# Shaping a Nanobody Against a Bacterial Nucleotidyltransferase Domain

Our target is a bacterial polymerase beta nucleotidyltransferase domain-containing protein: MERRIAQALEPRDEVLEAYLFGSQATGAAQAHSDIDIAVYVDEARLVQSGYGYAAELAAHLMGALGTNEIDVVLLNRAPPVLYHRVLRDGRRILARDLRATTTREGYALSRYCDFLPQLSKMHAARRAAGSRAR

Our starting binder is a nanobody, numbered sequentially rather than by an antibody scheme: QLQLVESGGGLVQPGGSLRLSCEASGSISSIDRMAWYRQAPGKQRELVAWITSDGTTNYADSVKGRFTISRDNAKNTVYLQMNSLRPEDTAIYYCAAERSRLARYRFHWGKGTPVTVSS

Predicted starting complex, target first:
Amino acid sequence: MERRIAQALEPRDEVLEAYLFGSQATGAAQAHSDIDIAVYVDEARLVQSGYGYAAELAAHLMGALGTNEIDVVLLNRAPPVLYHRVLRDGRRILARDLRATTTREGYALSRYCDFLPQLSKMHAARRAAGSRAR
Amino acid sequence: QLQLVESGGGLVQPGGSLRLSCEASGSISSIDRMAWYRQAPGKQRELVAWITSDGTTNYADSVKGRFTISRDNAKNTVYLQMNSLRPEDTAIYYCAAERSRLARYRFHWGKGTPVTVSS
Repeated sequence: MERRIAQALEPRDEVLEAYLFGSQATGAAQAHSDIDIAVYVDEARLVQSGYGYAAELAAHLMGALGTNEIDVVLLNRAPPVLYHRVLRDGRRILARDLRATTTREGYALSRYCDFLPQLSKMHAARRAAGSRAR
Repeated sequence: QLQLVESGGGLVQPGGSLRLSCEASGSISSIDRMAWYRQAPGKQRELVAWITSDGTTNYADSVKGRFTISRDNAKNTVYLQMNSLRPEDTAIYYCAAERSRLARYRFHWGKGTPVTVSS
């Protein structure tokens, strides 16, 4: 599977790196999503941006892989928690320039670390609200 | 689960017309847009048209002026009216529904309906 995905992405020069990550990352029933693919792209090379690009990429992968359901994550726009989950639980299957790729991964981890204090504040506020409700 | 069922394909002569239908059922409440794609033998699947829930449309250049996408929200159905059909329009036509949340794009596809344009 990973090799087939990498082969399908290889001709697409706008894809700088790609990751396969589990459709089971949420712990919910995954009956409807067989393949979760995350990409980081060179946006300067896109004819379509954001939504239109993701739809076209999914169509390309469906043809190459023979599956009707593809989840696409566009890492260029992903929130820090999602990006970190892809790196933590996923597997890198394509990289054009490994040095550039690992630099972007490092930046993504830095963004996640900067986000952690905000997450702690949200948990503390939730506990305080629960105590007060009594 | 979201399910998409296409119908209305068939054999038609050049210059003829067909109307494709795609009925959505199941988990339809969060669909951002619906679309038609087509795949000719030996080619990659390509966008034909899309329509948003508020009625905004977009068409591939190759079908502008000949094809019209429309949506009946009461029936959860999207249509593709195909006029002035040409042999190059021969393909399997796929209905698609798209959801997105925070840079995560989930795509659902129908099984496709074949359209053949030949004399």

Let's look at the site. The target offers a helical face bearing Tyr51, Ala54, Ala55 and Ala58, beside a strand running from Glu69 to Leu74. The binder's CDR3 loop forms backbone hydrogen bonds with that strand and lays Tyr105 and Phe107 against the helix. Its Arg104 and Arg106 meet an acidic patch around the target's Asp71.

Every structure and binding effect we discuss is computed, not measured. Each trial mutates the parent sequence, meaning the best design so far, and is judged against it.

## Trial 1: E98V/R104H/Y105V

We begin in CDR3 with E98V/R104H/Y105V, which is predicted to weaken binding greatly. In the parent sequence, Glu98 rests on the target's Tyr51, Arg104 forms salt bridges with its Asp36 and Asp71, and Tyr105 covers its Tyr51, Ala54 and Leu74. The mutant cannot be placed reliably. Lost charge and lost aromatic surface are both plausible causes, and we keep the parent sequence.

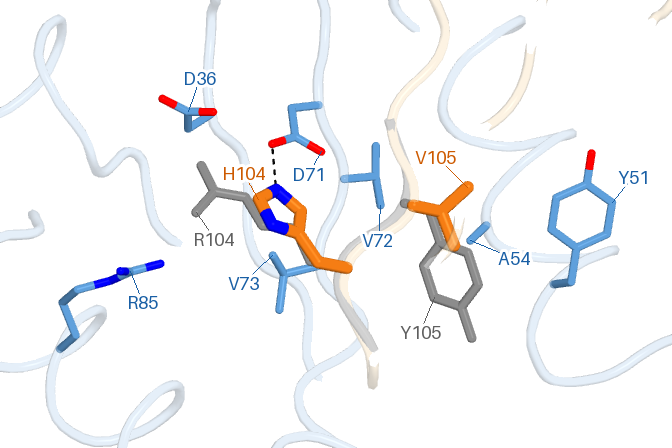
R104H and Y105V, with old side chains in gray, new ones in orange, and target residues including Asp36, Tyr51 and Asp71 in blue. The close-ups each come from a single predicted structure, whose polar contacts are dashed; only those that persist from model to model count as bonds in the text.

## Trial 2: E98Y/F107Y/H108S

E98Y/F107Y/H108S is expected to hurt badly, so we discard it. Besides replacing Glu98, it removes the histidine that hydrogen-bonds to the target's Glu69. It also adds a hydroxyl to Phe107, which sits against target residues Ala54, Ala55, Ala58 and Val72. That nonpolar patch may suit a hydroxyl poorly, but no trustworthy complex emerges to tell us.

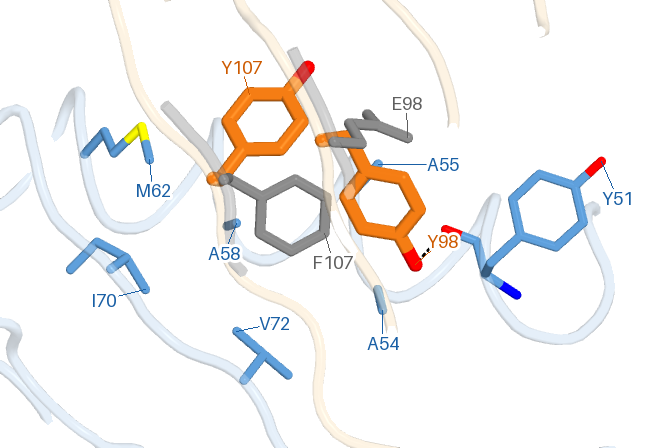
F107Y and E98Y near the target's Tyr51, Ala55, Ala58 and Val72.

## Trial 3: E98Q/Y105L/R106N

Next comes E98Q/Y105L/R106N, computed to be strongly unfavorable and set aside. Glutamine removes a charge beside the target's Tyr51, leucine replaces a flat ring, and asparagine cannot reproduce Arg106's salt bridge to the target's Asp71. With the mutant's position uncertain, we cannot divide the blame.

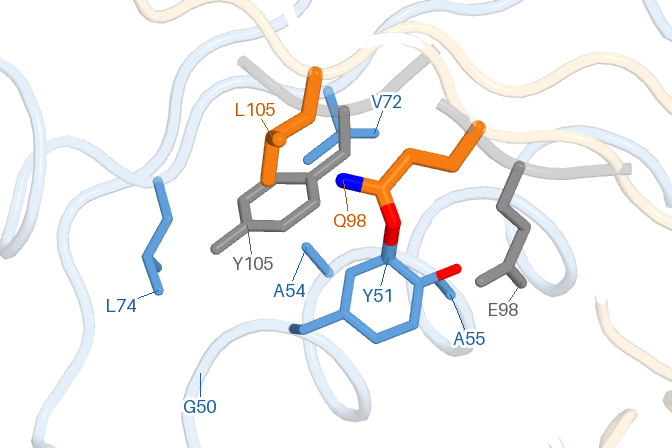
Y105L and E98Q beside the target's Tyr51, Ala54 and Leu74.

## Trial 4: F107M

On its own, F107M is predicted to be harmful. Phenylalanine spans the target's Ala54, Ala55, Ala58 and Val72, whereas methionine retains only Ala55. Small alanines probably leave a shallow surface that a broad, rigid ring covers better than a flexible chain. Phe107 stays.

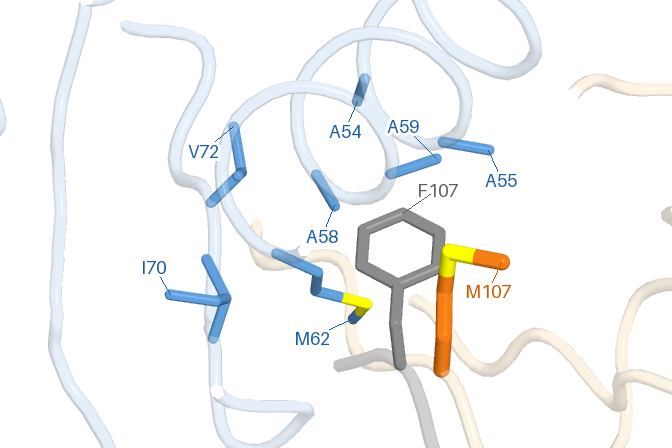
F107M against the target's Ala54, Ala55, Ala58 and Val72.

## Trial 5: S100G

S100G, also in CDR3, is predicted to strengthen binding. Serine only grazes the target's Tyr51, while glycine hydrogen-bonds to it through the backbone. The binder's Tyr105 also gains contact with the target's Gly50. Glycine permits backbone angles that other residues resist, which may let the loop settle against the helix. This becomes the parent sequence.

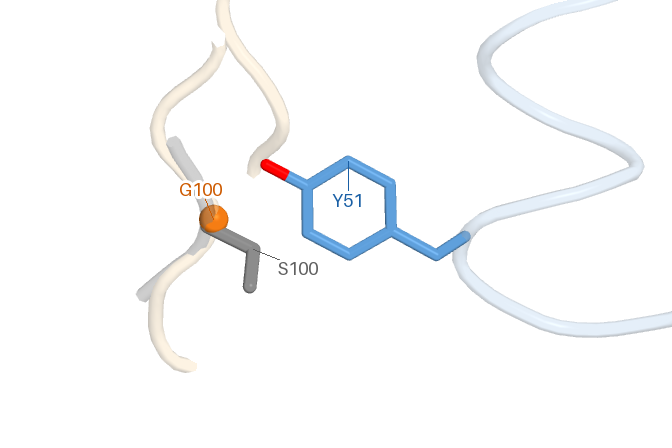
S100G beside the target's Tyr51.

## Trial 6: I31Y/T56R/Y105F

Together, I31Y/T56R/Y105F are expected to help. Positions 31 in CDR1 and 56 in CDR2 make no lasting target contact before or after. Phe105 loses the target's Gly50 but keeps its Tyr51, Ala54 and Leu74, along with the backbone bond to its Val72, so the hydroxyl seems dispensable.

Elsewhere, the binder's Arg45 gains contact with the target's Met62, and its His108 packs against and hydrogen-bonds to the target's Glu69. We cannot credit any single mutation, and all three join the parent sequence.

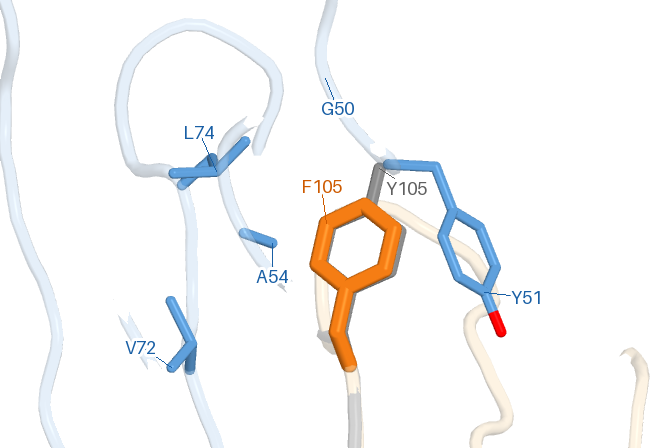
Y105F among the target's Gly50, Tyr51, Ala54, Val72 and Leu74.

## Trial 7: G100R

G100R is computed to be unfavorable. In the current parent sequence, Gly100 only brushes the target's Tyr51. Arginine packs against that ring, and the binder's Phe105 reaches the target's Gly50. Those added contacts do not explain the result, though lost backbone freedom might. We keep glycine.

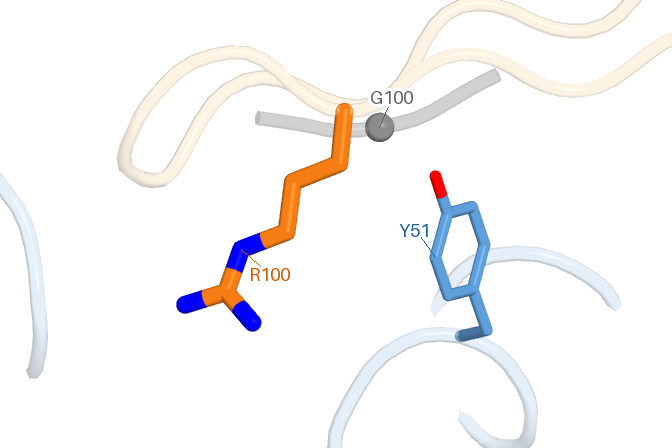
G100R next to the target's Tyr51.

## Trial 8: G100A

The smaller change G100A is expected to hurt as well. Alanine also leans on the target's Tyr51, and Phe105 again meets its Gly50. However, the binder's Arg104 loses the target's Phe21, and its Arg106 loses a salt bridge to the target's Asp34. Serine, arginine and alanine all trail glycine, suggesting that this position serves the loop's shape. Gly100 stays.

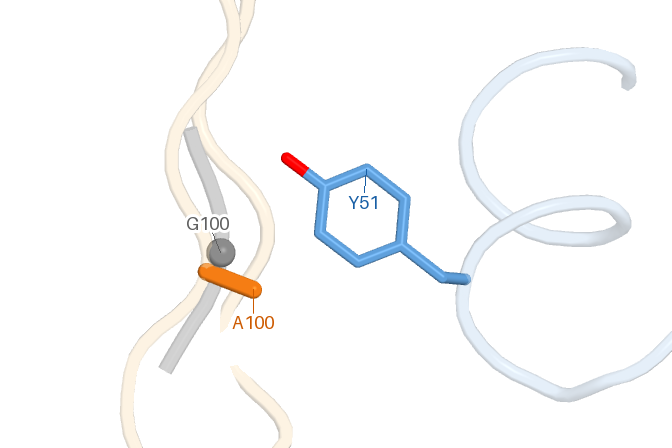
G100A next to the target's Tyr51.

## Trial 9: A103V

A103V is predicted to be harmless, with no clear gain. Both residues make a backbone hydrogen bond with the target's Leu74 and touch its Arg77 and Ala78. Valine adds packing against Leu74, so there appears to be room here but little reward for filling it. The parent sequence keeps alanine.

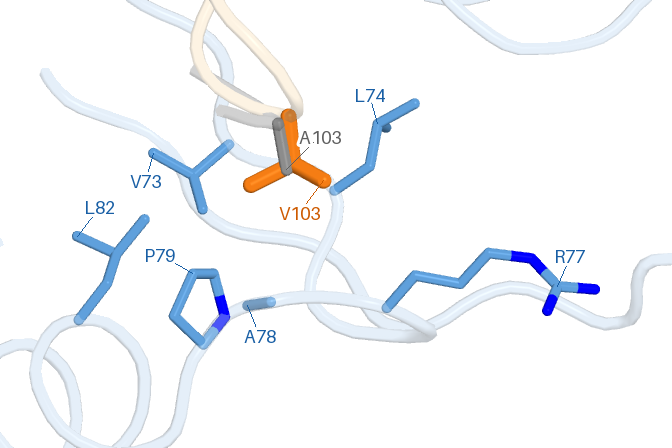
A103V near the target's Leu74, Arg77 and Ala78.

## Trial 10: L102G/A103G/R106S

Trimming three side chains with L102G/A103G/R106S is predicted to weaken binding. Gly102 merely skims the target's Pro79, where leucine packs. Gly103 keeps its backbone bond but gives up the target's Arg77 and Ala78. Ser106 offers a hydrogen bond to the target's Asp71 in place of salt bridges to its Asp34 and Asp71. Any of these losses could matter, and we carry nothing forward.

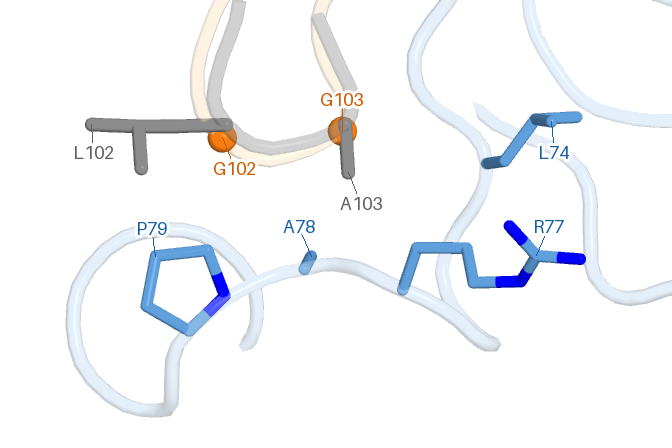
A103G and L102G beside the target's Leu74, Arg77, Ala78 and Pro79.

## Trial 11: D32M/R106N/F107I

D32M/R106N/F107I is predicted to be very harmful and is dropped. In the parent sequence, Asp32 of CDR1 hydrogen-bonds to the target's Tyr51, a job methionine does poorly. Asparagine removes the charge facing the target's aspartates, and branched isoleucine replaces the ring over its alanines. No dependable binding position emerges, so these explanations remain inferences.

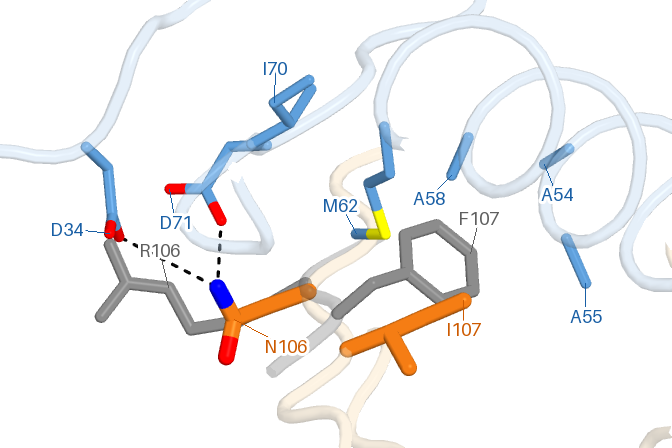
F107I and R106N near the target's Asp34, Ala55, Ala58 and Asp71.

## Trial 12: R104V/F107M/H108N

Now take R104V/F107M/H108N, computed to be highly unfavorable. Val104 touches the target's Leu82 but loses the salt bridges to its Asp36 and Asp71 and the packing on its Phe21 and Val73. Met107 holds only the target's Ala55, and Asn108 lets go of its Glu69.

The binder's framework contacts change too. Trp109 loses the target's Ala58 and Asn68, while Arg45 and Gly110 gain hydrogen bonds to that asparagine. These apparently cannot compensate, and the parent sequence stands.

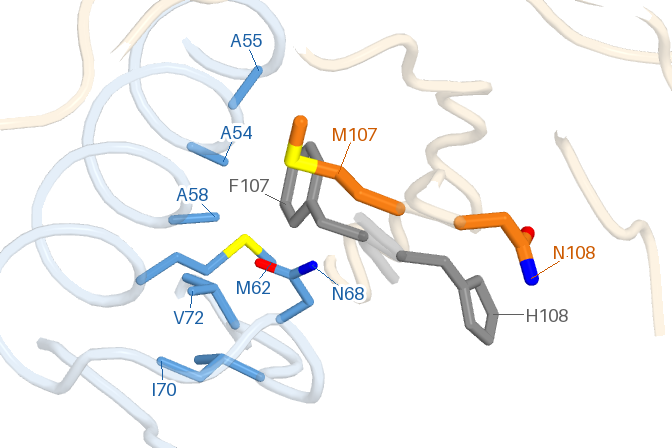
F107M and H108N near the target's Ala55, Ala58, Met62 and Asn68.

## Trial 13: R99Y/R106N/F107I

R99Y/R106N/F107I is expected to hurt severely and is not kept. The binder's Arg99 bonds to the target's Tyr51 through its backbone, which tyrosine could in principle preserve, but the mutant has no reliable placement. Trial 11 shares R106N/F107I, casting suspicion on that pair without separating its members.

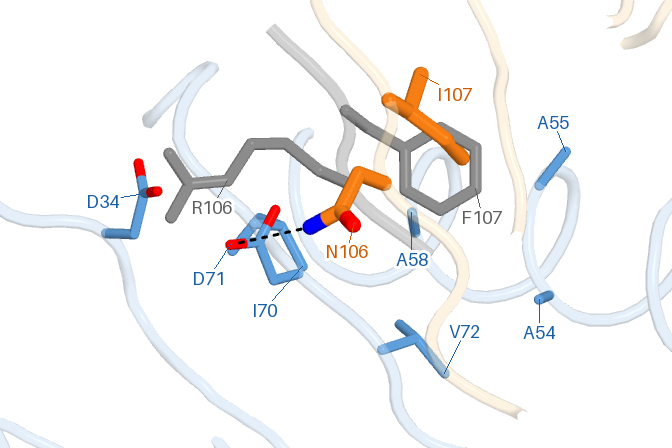
F107I and R106N beside the target's Asp34, Ala54, Asp71 and Val72.

## Trial 14: R33Y/E98D/F105M

The combination R33Y/E98D/F105M is predicted to weaken binding sharply. All three original residues, from CDR1 and CDR3, press against the target's Tyr51. Swapping one, shortening another and removing the third's ring may disrupt that cluster, although the mutant complex is too uncertain to show it. We retain the parent sequence.

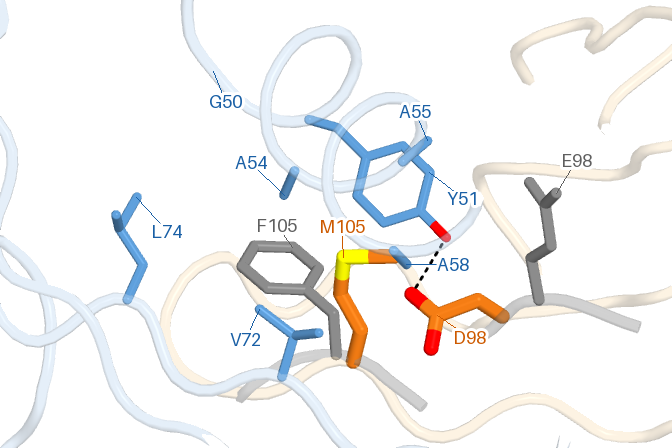
F105M and E98D around the target's Tyr51, Ala54 and Leu74.

## Trial 15: D32G/R99K/L102I

D32G/R99K/L102I is computed to be unfavorable, and we leave it behind. Ile102 preserves leucine's contact with the target's Pro79. Gly32, however, loses both packing and a hydrogen bond with the target's Tyr51, and Lys99 loses its backbone bond to the same residue. A looser hold on that tyrosine is a plausible cause.

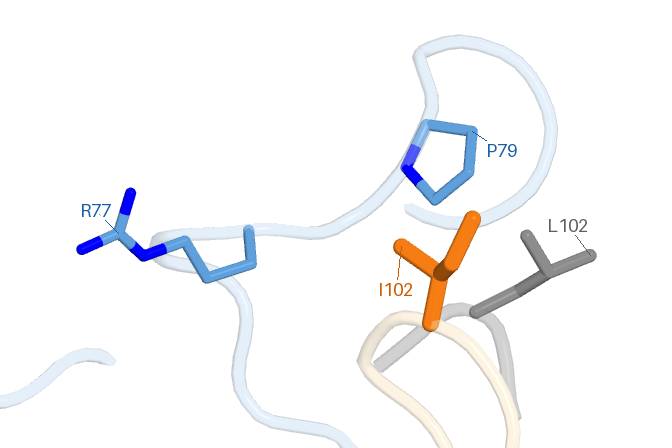
L102I beside the target's Arg77 and Pro79.

## What this target wants

The best design carries I31Y/T56R/S100G/Y105F, a set predicted to strengthen binding greatly over the start, with moderate confidence in the modelled interface. Here is its sequence: QLQLVESGGGLVQPGGSLRLSCEASGSISSYDRMAWYRQAPGKQRELVAWITSDGRTNYADSVKGRFTISRDNAKNTVYLQMNSLRPEDTAIYYCAAERGRLARFRFHWGKGTPVTVSS

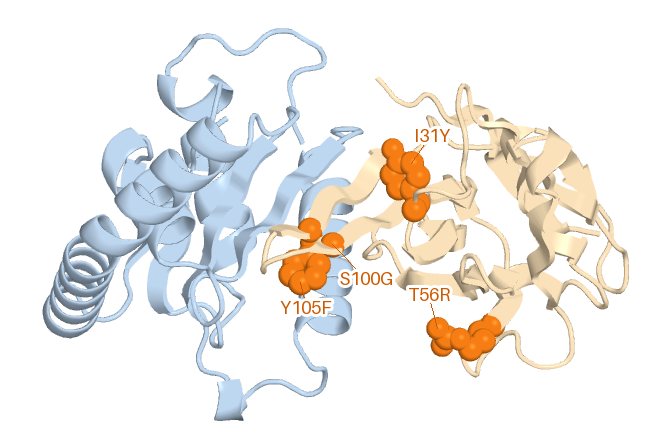
The whole final complex, with the target in pale blue, the binder in pale orange, and side chains that differ from the start as orange spheres.

So what should we take home? The predictions favor a binder whose backbone pairs with the target's strand and its adjoining loop. Ala103, Phe105, Phe107 and framework Trp109 bond to the target's Leu74, Val72, Ile70 and Asn68, respectively.

They also favor aromatic rings at binder positions 105 and 107 against the helix, with the clearest evidence for Phe107, and arginines at 104 and 106 facing the aspartates. Glycine is preferred at 100, while 103 accepts alanine or valine. Around this core, the binder's Asp32, Arg33, Glu98 and Arg99 gather at the target's Tyr51, Leu102 covers its Pro79, and His108 engages its Glu69.

The predictions argue against adding a side chain at 100 or trading the ring at 107 for methionine. Less directly, because those mutations come in groups, they also discourage a nonaromatic residue at 105, neutral replacements at 104 and 106, and stripping contacts from the target's Tyr51.